# Side-chain swaps in a nanobody directed at Spo0A

The target was the C-terminal part of sporulation initiation factor Spo0A.

Target sequence: MNETEKILCSIGITPNFKGYGYILEAVDILHEHPHKSMEGLYKEIQCKYKVKTWQSVRNAIRYCVARLQVKSNKEAFEKIFEIKLQEDTNIKNSVFLQLIAKNRHY

Starting nanobody, numbered sequentially along the chain: DVQLVESGGGLVHPGGSLRLSCAASGRTSSIFAMGWFRQAPGKDREFVAAIVLSHDSTYYADSVQGRFTISRDNDKNSVYLQMNSLKPEDTAVYYCAAKPRRYLVNDPSDVDYWGRGTQVTVSS

No binding measurements entered this work, and every structure and outcome described is a computed prediction.

Round 1. When His55Asp/Tyr103Trp was introduced, the predicted complex was far weaker than that of the starting design. Binder His55, in CDR2, had rested against target Met1, and binder Tyr103, in CDR3, against target Lys18, Gly21 and Tyr49. The variant could not be placed reliably and was dropped. Either the new charge or the larger ring may have been responsible.

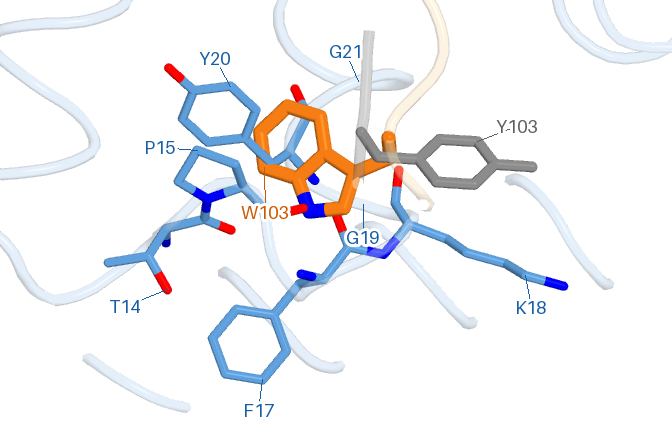
Tyr103Trp overlaid on the earlier pose, with the old side chain gray, the new one orange, and target residues including Pro15, Lys18 and Gly21 blue. Throughout, dashed lines are the polar contacts of just the one model drawn; the text goes by what most predictions agree on, which may be fewer bonds.

Round 2. Introducing Pro100Val/Leu104Ile raised the predicted affinity, and both swaps were carried forward. Binder Pro100 had only grazed target Tyr49, and valine made no lasting contact. Binder Ile104 kept the main-chain hydrogen bond to target Pro15, though in this model it lacked leucine's packing there. The contacts did not explain the gain, which may have come from a change in the preferred shape of CDR3.

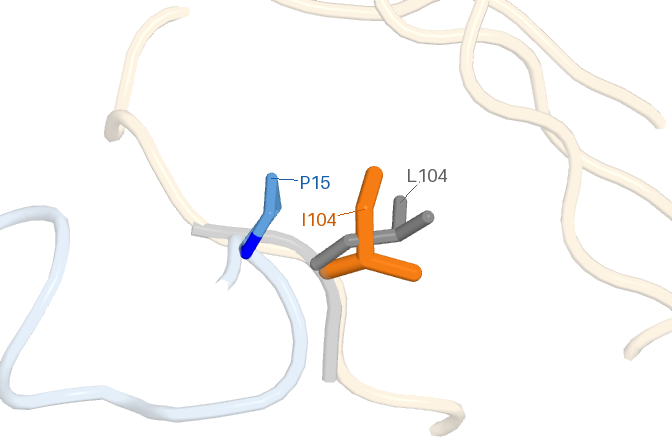
Leu104Ile beside target Pro15.

Round 3. Edited by Val105Thr/Asp110Glu, the nanobody was predicted to bind more strongly, and it became the best design so far. Binder position 105 gave up its packing against target Lys18, while position 110 went from brushing that lysine to forming a salt bridge with it. Glutamate's extra methylene plausibly brought the charge within reach, although neither swap was tested alone.

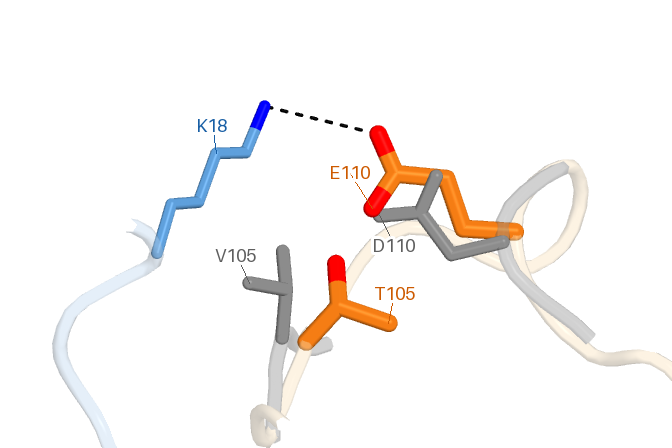
Val105Thr/Asp110Glu around target Lys18.

Round 4. For predicted binding, Ser54Ile/His55Asp was highly detrimental and was not kept. Binder Ser54 had hydrogen-bonded to target Glu5 and, backbone to backbone, to Met1. In the best design so far, binder His55 lay against target Met1 and Pro15 and hydrogen-bonded to Tyr20. No dependable pose emerged, perhaps because isoleucine lacks a hydroxyl or because aspartate is a poor substitute for a ring beside nonpolar residues.

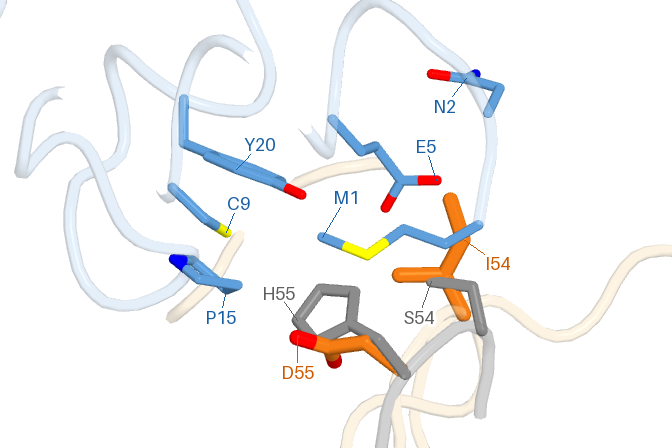
Ser54Ile/His55Asp overlaid on the earlier pose, near target Met1, Glu5, Pro15 and Tyr20.

Round 5. Carrying Arg101Met/Ile104Leu, the binder was expected to attach far less firmly, and the pair was discarded. Binder Arg101 had packed against target Tyr49 and hydrogen-bonded to its backbone, while binder Ile104 by now both packed against and hydrogen-bonded to target Pro15. The variant's position was uncertain. Methionine retains much of arginine's length but has no charge or side-chain hydrogen-bond donor, which may have mattered.

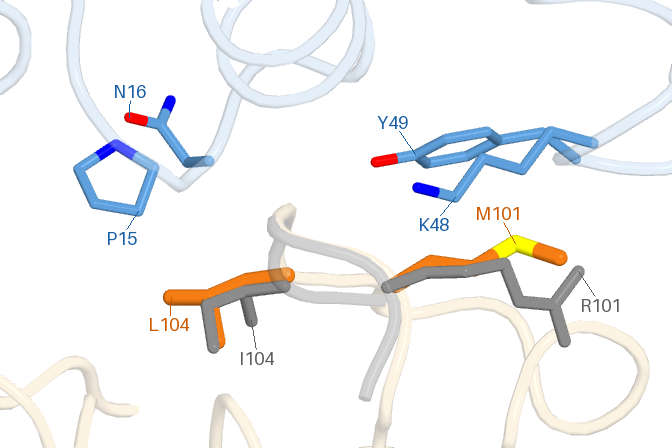
Arg101Met/Ile104Leu with target Pro15, Asn16, Lys48 and Tyr49.

Round 6. The modelled complex of the Ser54Met/Tyr59Asn variant was far less tight than that of the best design so far. Binder Ser54 had bonded to target Met1 and Glu5, and binder Tyr59 had covered target Pro15 and Asn16. With no trustworthy structure for the variant, the missing serine hydroxyl and the missing aromatic surface both remained possible causes. Neither swap was retained.

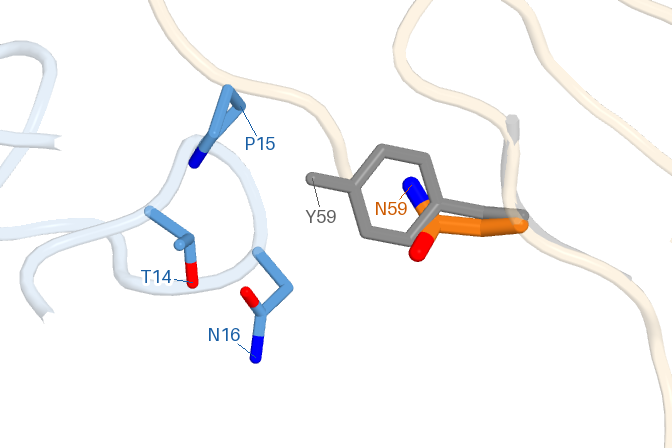
Tyr59Asn overlaid on the earlier pose, beside target Thr14, Pro15 and Asn16.

Round 7. When Phe32Arg/Ser54Ile was introduced, the computed complex became far weaker, and the variant was set aside. Binder Phe32, in CDR1, had sat against target Pro15 and Tyr20, ring surfaces that suit a nonpolar partner. Placing a charge there, or removing the binder's Ser54 hydroxyl near target Glu5, could explain why no clear binding arrangement was found.

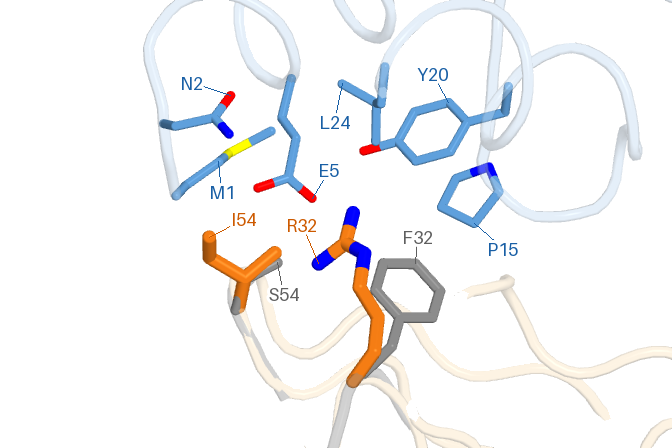
Phe32Arg/Ser54Ile overlaid on the earlier pose, near target Met1, Glu5, Pro15 and Tyr20.

Round 8. Introducing Ile104Leu alone kept the predicted affinity about the same, and isoleucine stayed. Leucine made the same main-chain hydrogen bond and packing contact with target Pro15, although binder Tyr59 lost its contact with target Asn16. The near equivalence of the two isomers suggested that Arg101Met had driven the loss in round 5 and, less directly, that Pro100Val had supplied the gain in round 2.

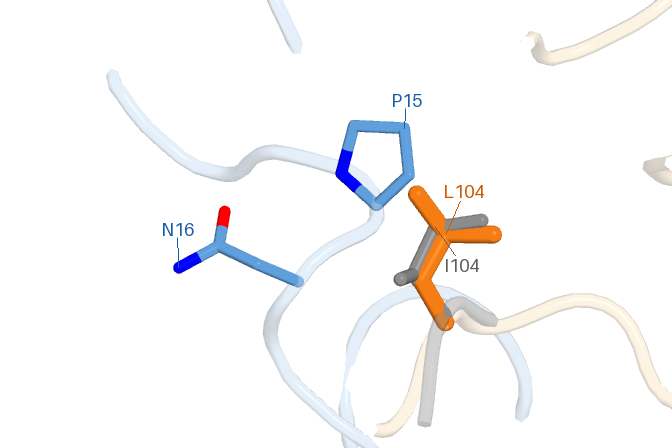
Ile104Leu beside target Pro15 and Asn16.

Round 9. Edited by Arg102His, the nanobody was predicted to bind far less strongly, so arginine remained. Binder Arg102 had formed salt bridges with target Glu25 and Asp28, packed against Leu24, and made backbone hydrogen bonds with Gly21 and Tyr49. Histidine is shorter and mostly uncharged, so it probably could not engage the acidic patch, and the variant had no well-defined place on the target.

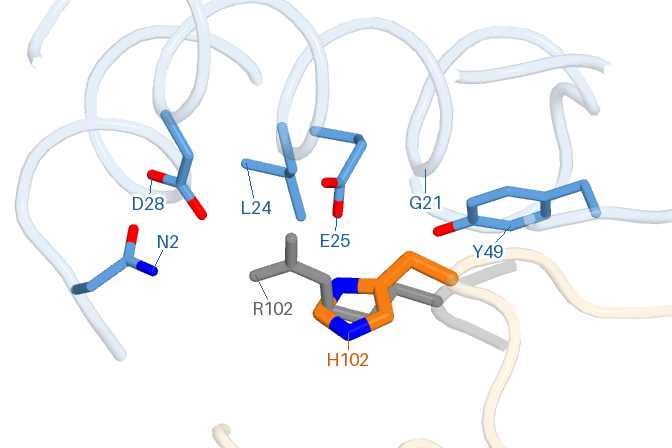
Arg102His among target Gly21, Leu24, Glu25, Asp28 and Tyr49.

Round 10. For modelled binding, Tyr103Phe/Glu110Ile was severely detrimental and was rejected. Both binder positions had engaged target Lys18, Glu110 through a salt bridge and Tyr103 through packing that extended to target Tyr49. The swaps removed a carboxylate and a hydroxyl together and left the pose unresolved, so their separate costs could not be judged.

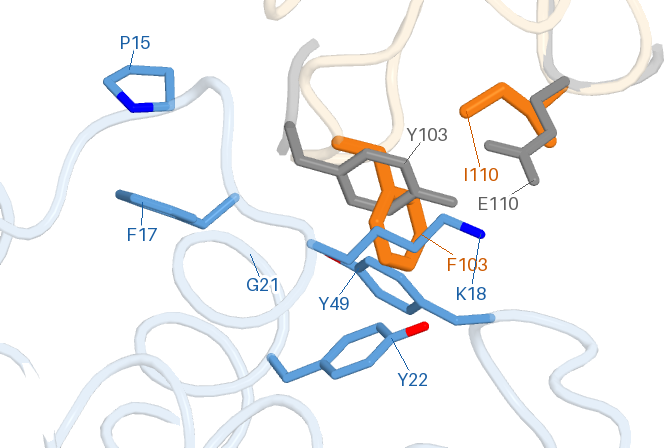
Tyr103Phe/Glu110Ile overlaid on the earlier pose, near target Lys18, Tyr22 and Tyr49.

Round 11. Carrying Tyr103Met, the binder was predicted to attach far less firmly, and tyrosine was kept. Its ring had lain against target Lys18 and Tyr49, whereas no contacts could be assigned with confidence to methionine. This single swap suggested that hydrophobicity alone was insufficient, and that the site favored tyrosine's flat, rigid ring, its hydroxyl, or both.

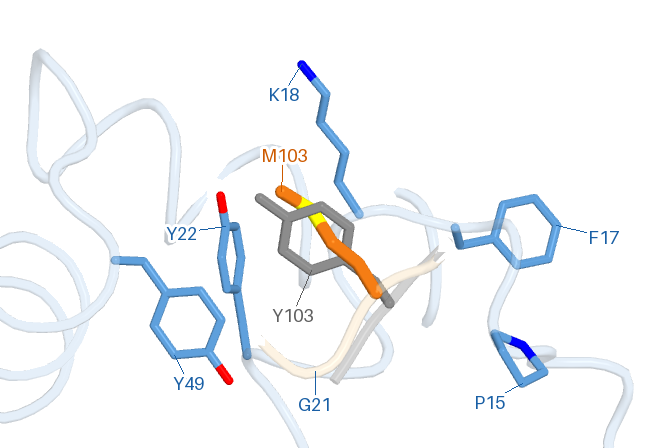
Tyr103Met with target Lys18, Gly21, Tyr22 and Tyr49.

Round 12. The complex of the Tyr103Asp variant was computed to be far less tight than that of the best design so far, which was left unchanged. No credible interface replaced the packing against target Lys18 and Tyr49. An acid might seem a natural partner for that lysine, but aspartate probably offered too little surface to stand in for the ring.

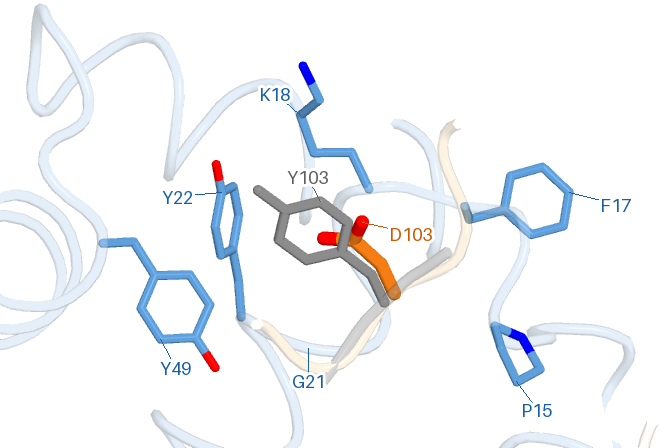
Tyr103Asp with target Phe17, Lys18, Gly21 and Tyr49.

Round 13. When Tyr59Arg/Ile104Tyr was introduced, the predicted complex was much weaker, and both swaps were dropped. Binder Tyr59 and Ile104 had each rested on target Pro15, with Tyr59 also reaching target Asn16. A flexible cation at position 59 or a bulky ring at position 104 may have disturbed this packing, but the variant's geometry was too uncertain to tell.

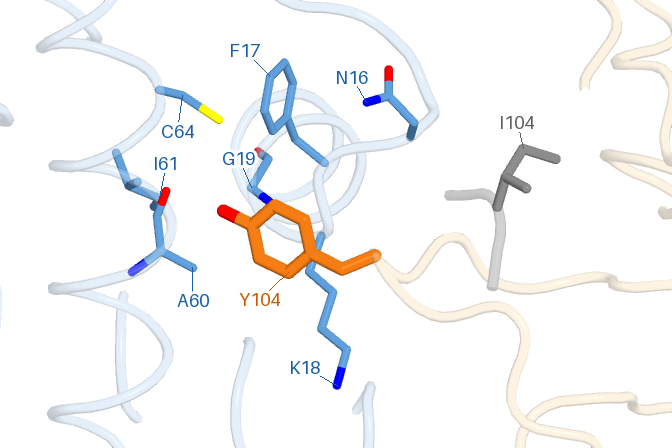
Ile104Tyr overlaid on the earlier pose, with target Asn16, Phe17, Lys18 and Ile61.

Round 14. Introducing Tyr59Val lowered the predicted affinity, and the swap was not adopted. The binder's tyrosine had spanned target Pro15 and Asn16, whereas valine made no persistent contact, presumably because it was too short. The penalty was clear, though smaller than those for single swaps at binder positions 102 and 103, suggesting a supporting role for this ring.

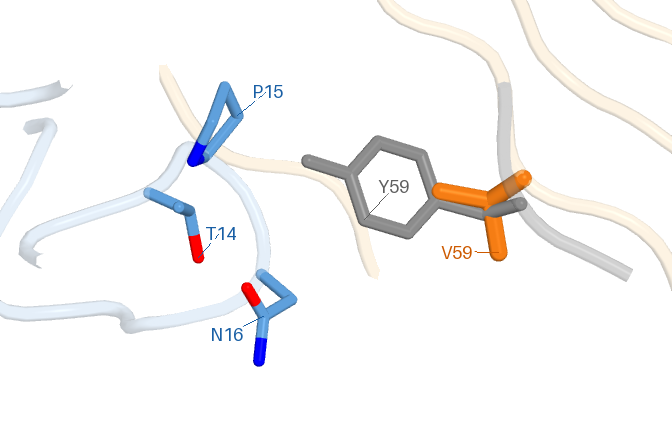
Tyr59Val beside target Thr14, Pro15 and Asn16.

Round 15. Edited by Phe32Arg/Tyr103Phe, the nanobody was expected to bind far less strongly, and the variant was discarded. Binder Phe32 had contacted target Pro15 and Tyr20, and binder Tyr103 target Lys18 and Tyr49, but the new side chains could not be located reliably. Each swap had previously appeared only in another unfavorable pair, so whether phenylalanine could serve at position 103 stayed open.

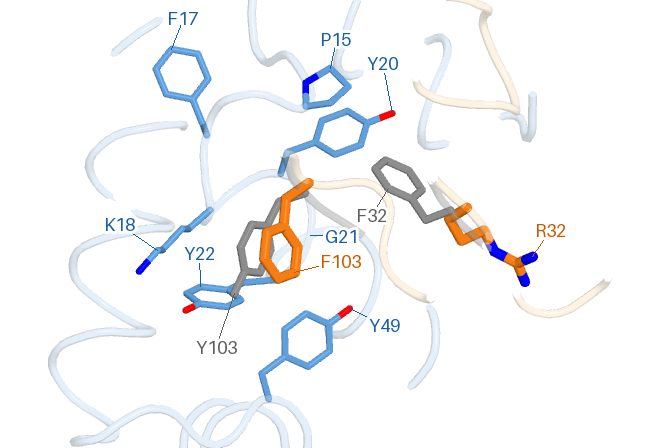
Phe32Arg/Tyr103Phe overlaid on the earlier pose, near target Pro15, Lys18, Tyr20 and Tyr49.

Round 16. For predicted binding, Lys99Leu was beneficial, and it joined the best design so far. Neither lysine nor leucine at this CDR3 position touched the target consistently, but binder Tyr103 regained the packing against target Gly21 seen in the starting design. The effect was therefore probably indirect, with the uncharged side chain perhaps helping the loop settle against the target helix.

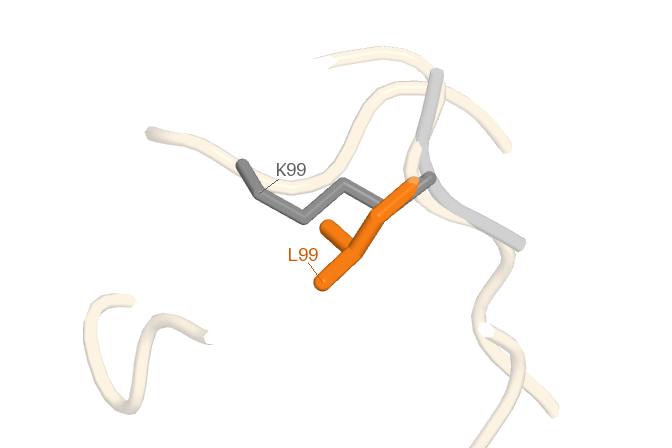
Lys99Leu, with no target residue near enough to be drawn.

Round 17. Carrying Ser54Thr/Glu110Arg, the binder was modelled as attaching far less firmly, and neither swap was kept. Arginine put a positive charge where binder Glu110 had paired with target Lys18, making repulsion a plausible cause. Threonine preserved a hydroxyl, but its added methyl could have disturbed the hydrogen bonds to target Met1 and Glu5. No convincing pose was available to distinguish these explanations.

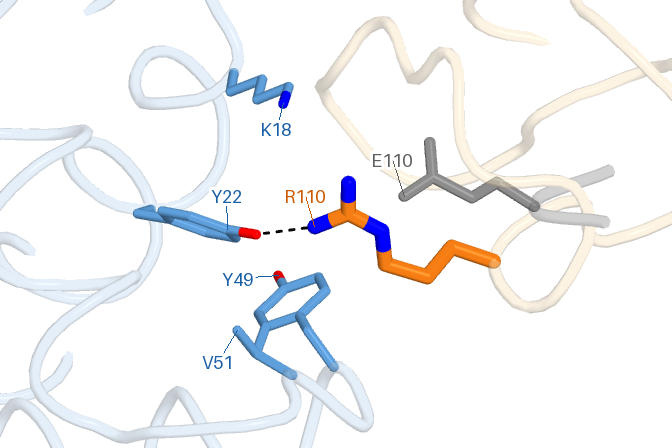
Glu110Arg with target Lys18, Tyr22, Tyr49 and Val51.

Round 18. The predicted complex of the Tyr103Lys/Ile104Leu variant was far less tight than that of the best design so far, and the pair was rejected. Binder Tyr103 had fitted against target Lys18, Gly21 and Tyr49, and binder Ile104 against target Pro15, but the new contacts were indeterminate. Since Ile104Leu had been about neutral alone, the likelier cause was lysine, which removed the ring and added a like charge near target Lys18.

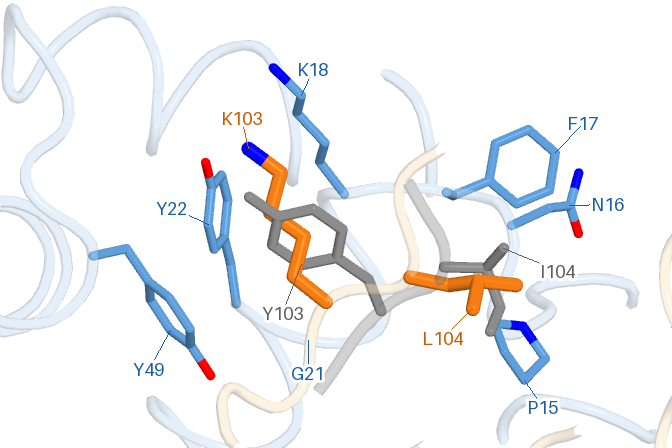
Tyr103Lys/Ile104Leu overlaid on the earlier pose, near target Pro15, Lys18, Gly21 and Tyr49.

Round 19. When Phe32Met/Tyr103Gln was introduced, the computed complex was far weaker, and the swaps were not carried forward. Flexible chains replaced the binder rings that had met target Pro15 and Tyr20 from position 32 and target Lys18, Gly21 and Tyr49 from position 103. The lack of a settled pose matched the other Tyr103 replacements, leaving the effect of Phe32Met unknown.

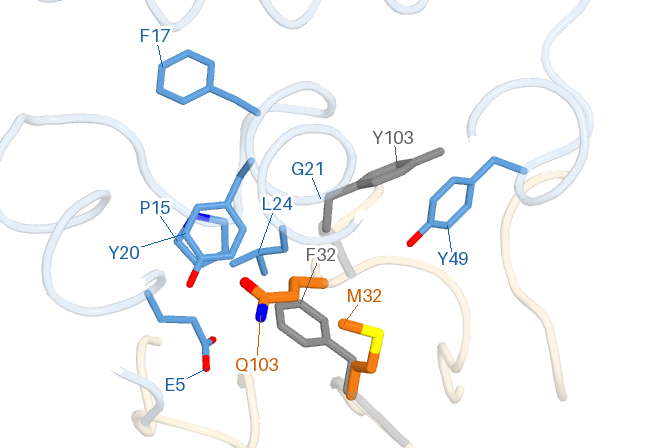
Phe32Met/Tyr103Gln overlaid on the earlier pose, near target Pro15, Tyr20, Gly21 and Tyr49.

The best design overall came from round 16 and carried Lys99Leu/Pro100Val/Leu104Ile/Val105Thr/Asp110Glu. It was predicted to bind far better than the starting nanobody, and its interface was modelled with confidence.

Final sequence: DVQLVESGGGLVHPGGSLRLSCAASGRTSSIFAMGWFRQAPGKDREFVAAIVLSHDSTYYADSVQGRFTISRDNDKNSVYLQMNSLKPEDTAVYYCAALVRRYITNDPSEVDYWGRGTQVTVSS

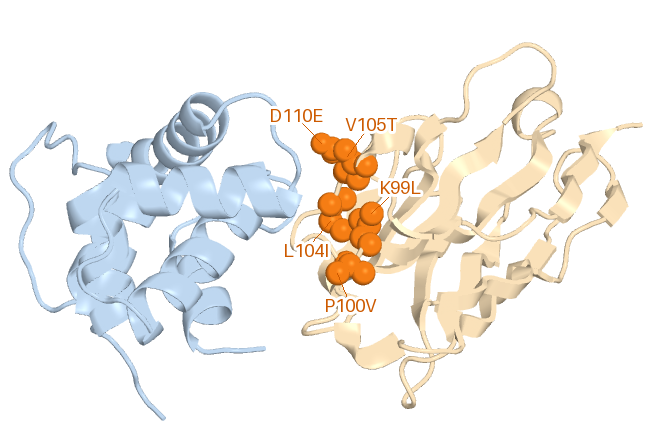
The whole final complex, with the target pale blue, the binder pale orange and the side chains that differ from the start as orange spheres.

Taken together, the predictions favored a binder anchored by CDR3, with a long, positive arginine at position 102 facing target Glu25 and Asp28, and a tyrosine at position 103 against target Lys18, Gly21 and Tyr49. Single swaps at either position were very costly. Paired swaps gave less direct support for binder Arg101 against target Tyr49, and for a glutamate at position 110 to reach target Lys18. Leucine at binder position 99, and probably valine at 100, helped without steady contact, so residues that may shape the loop also deserved attention.

Around target Pro15, the predictions favored aromatic and nonpolar packing from binder Phe32, Val52, Tyr59 and either isoleucine or leucine at 104. Nearby, binder Ser54 offered a small hydrogen-bonding residue to target Met1 and Glu5, and binder His55 a ring against Met1. Of these binder residues, only Tyr59 was shown to matter on its own: Phe32, Ser54 and His55 were changed only in pairs, and Val52 was never varied. The changes to avoid, by these predictions, were replacing binder Arg102 or Tyr103 and shortening Tyr59, and, more tentatively, removing the charge at 101 or 110, adding charge at 32 or 55, and enlarging Ser54.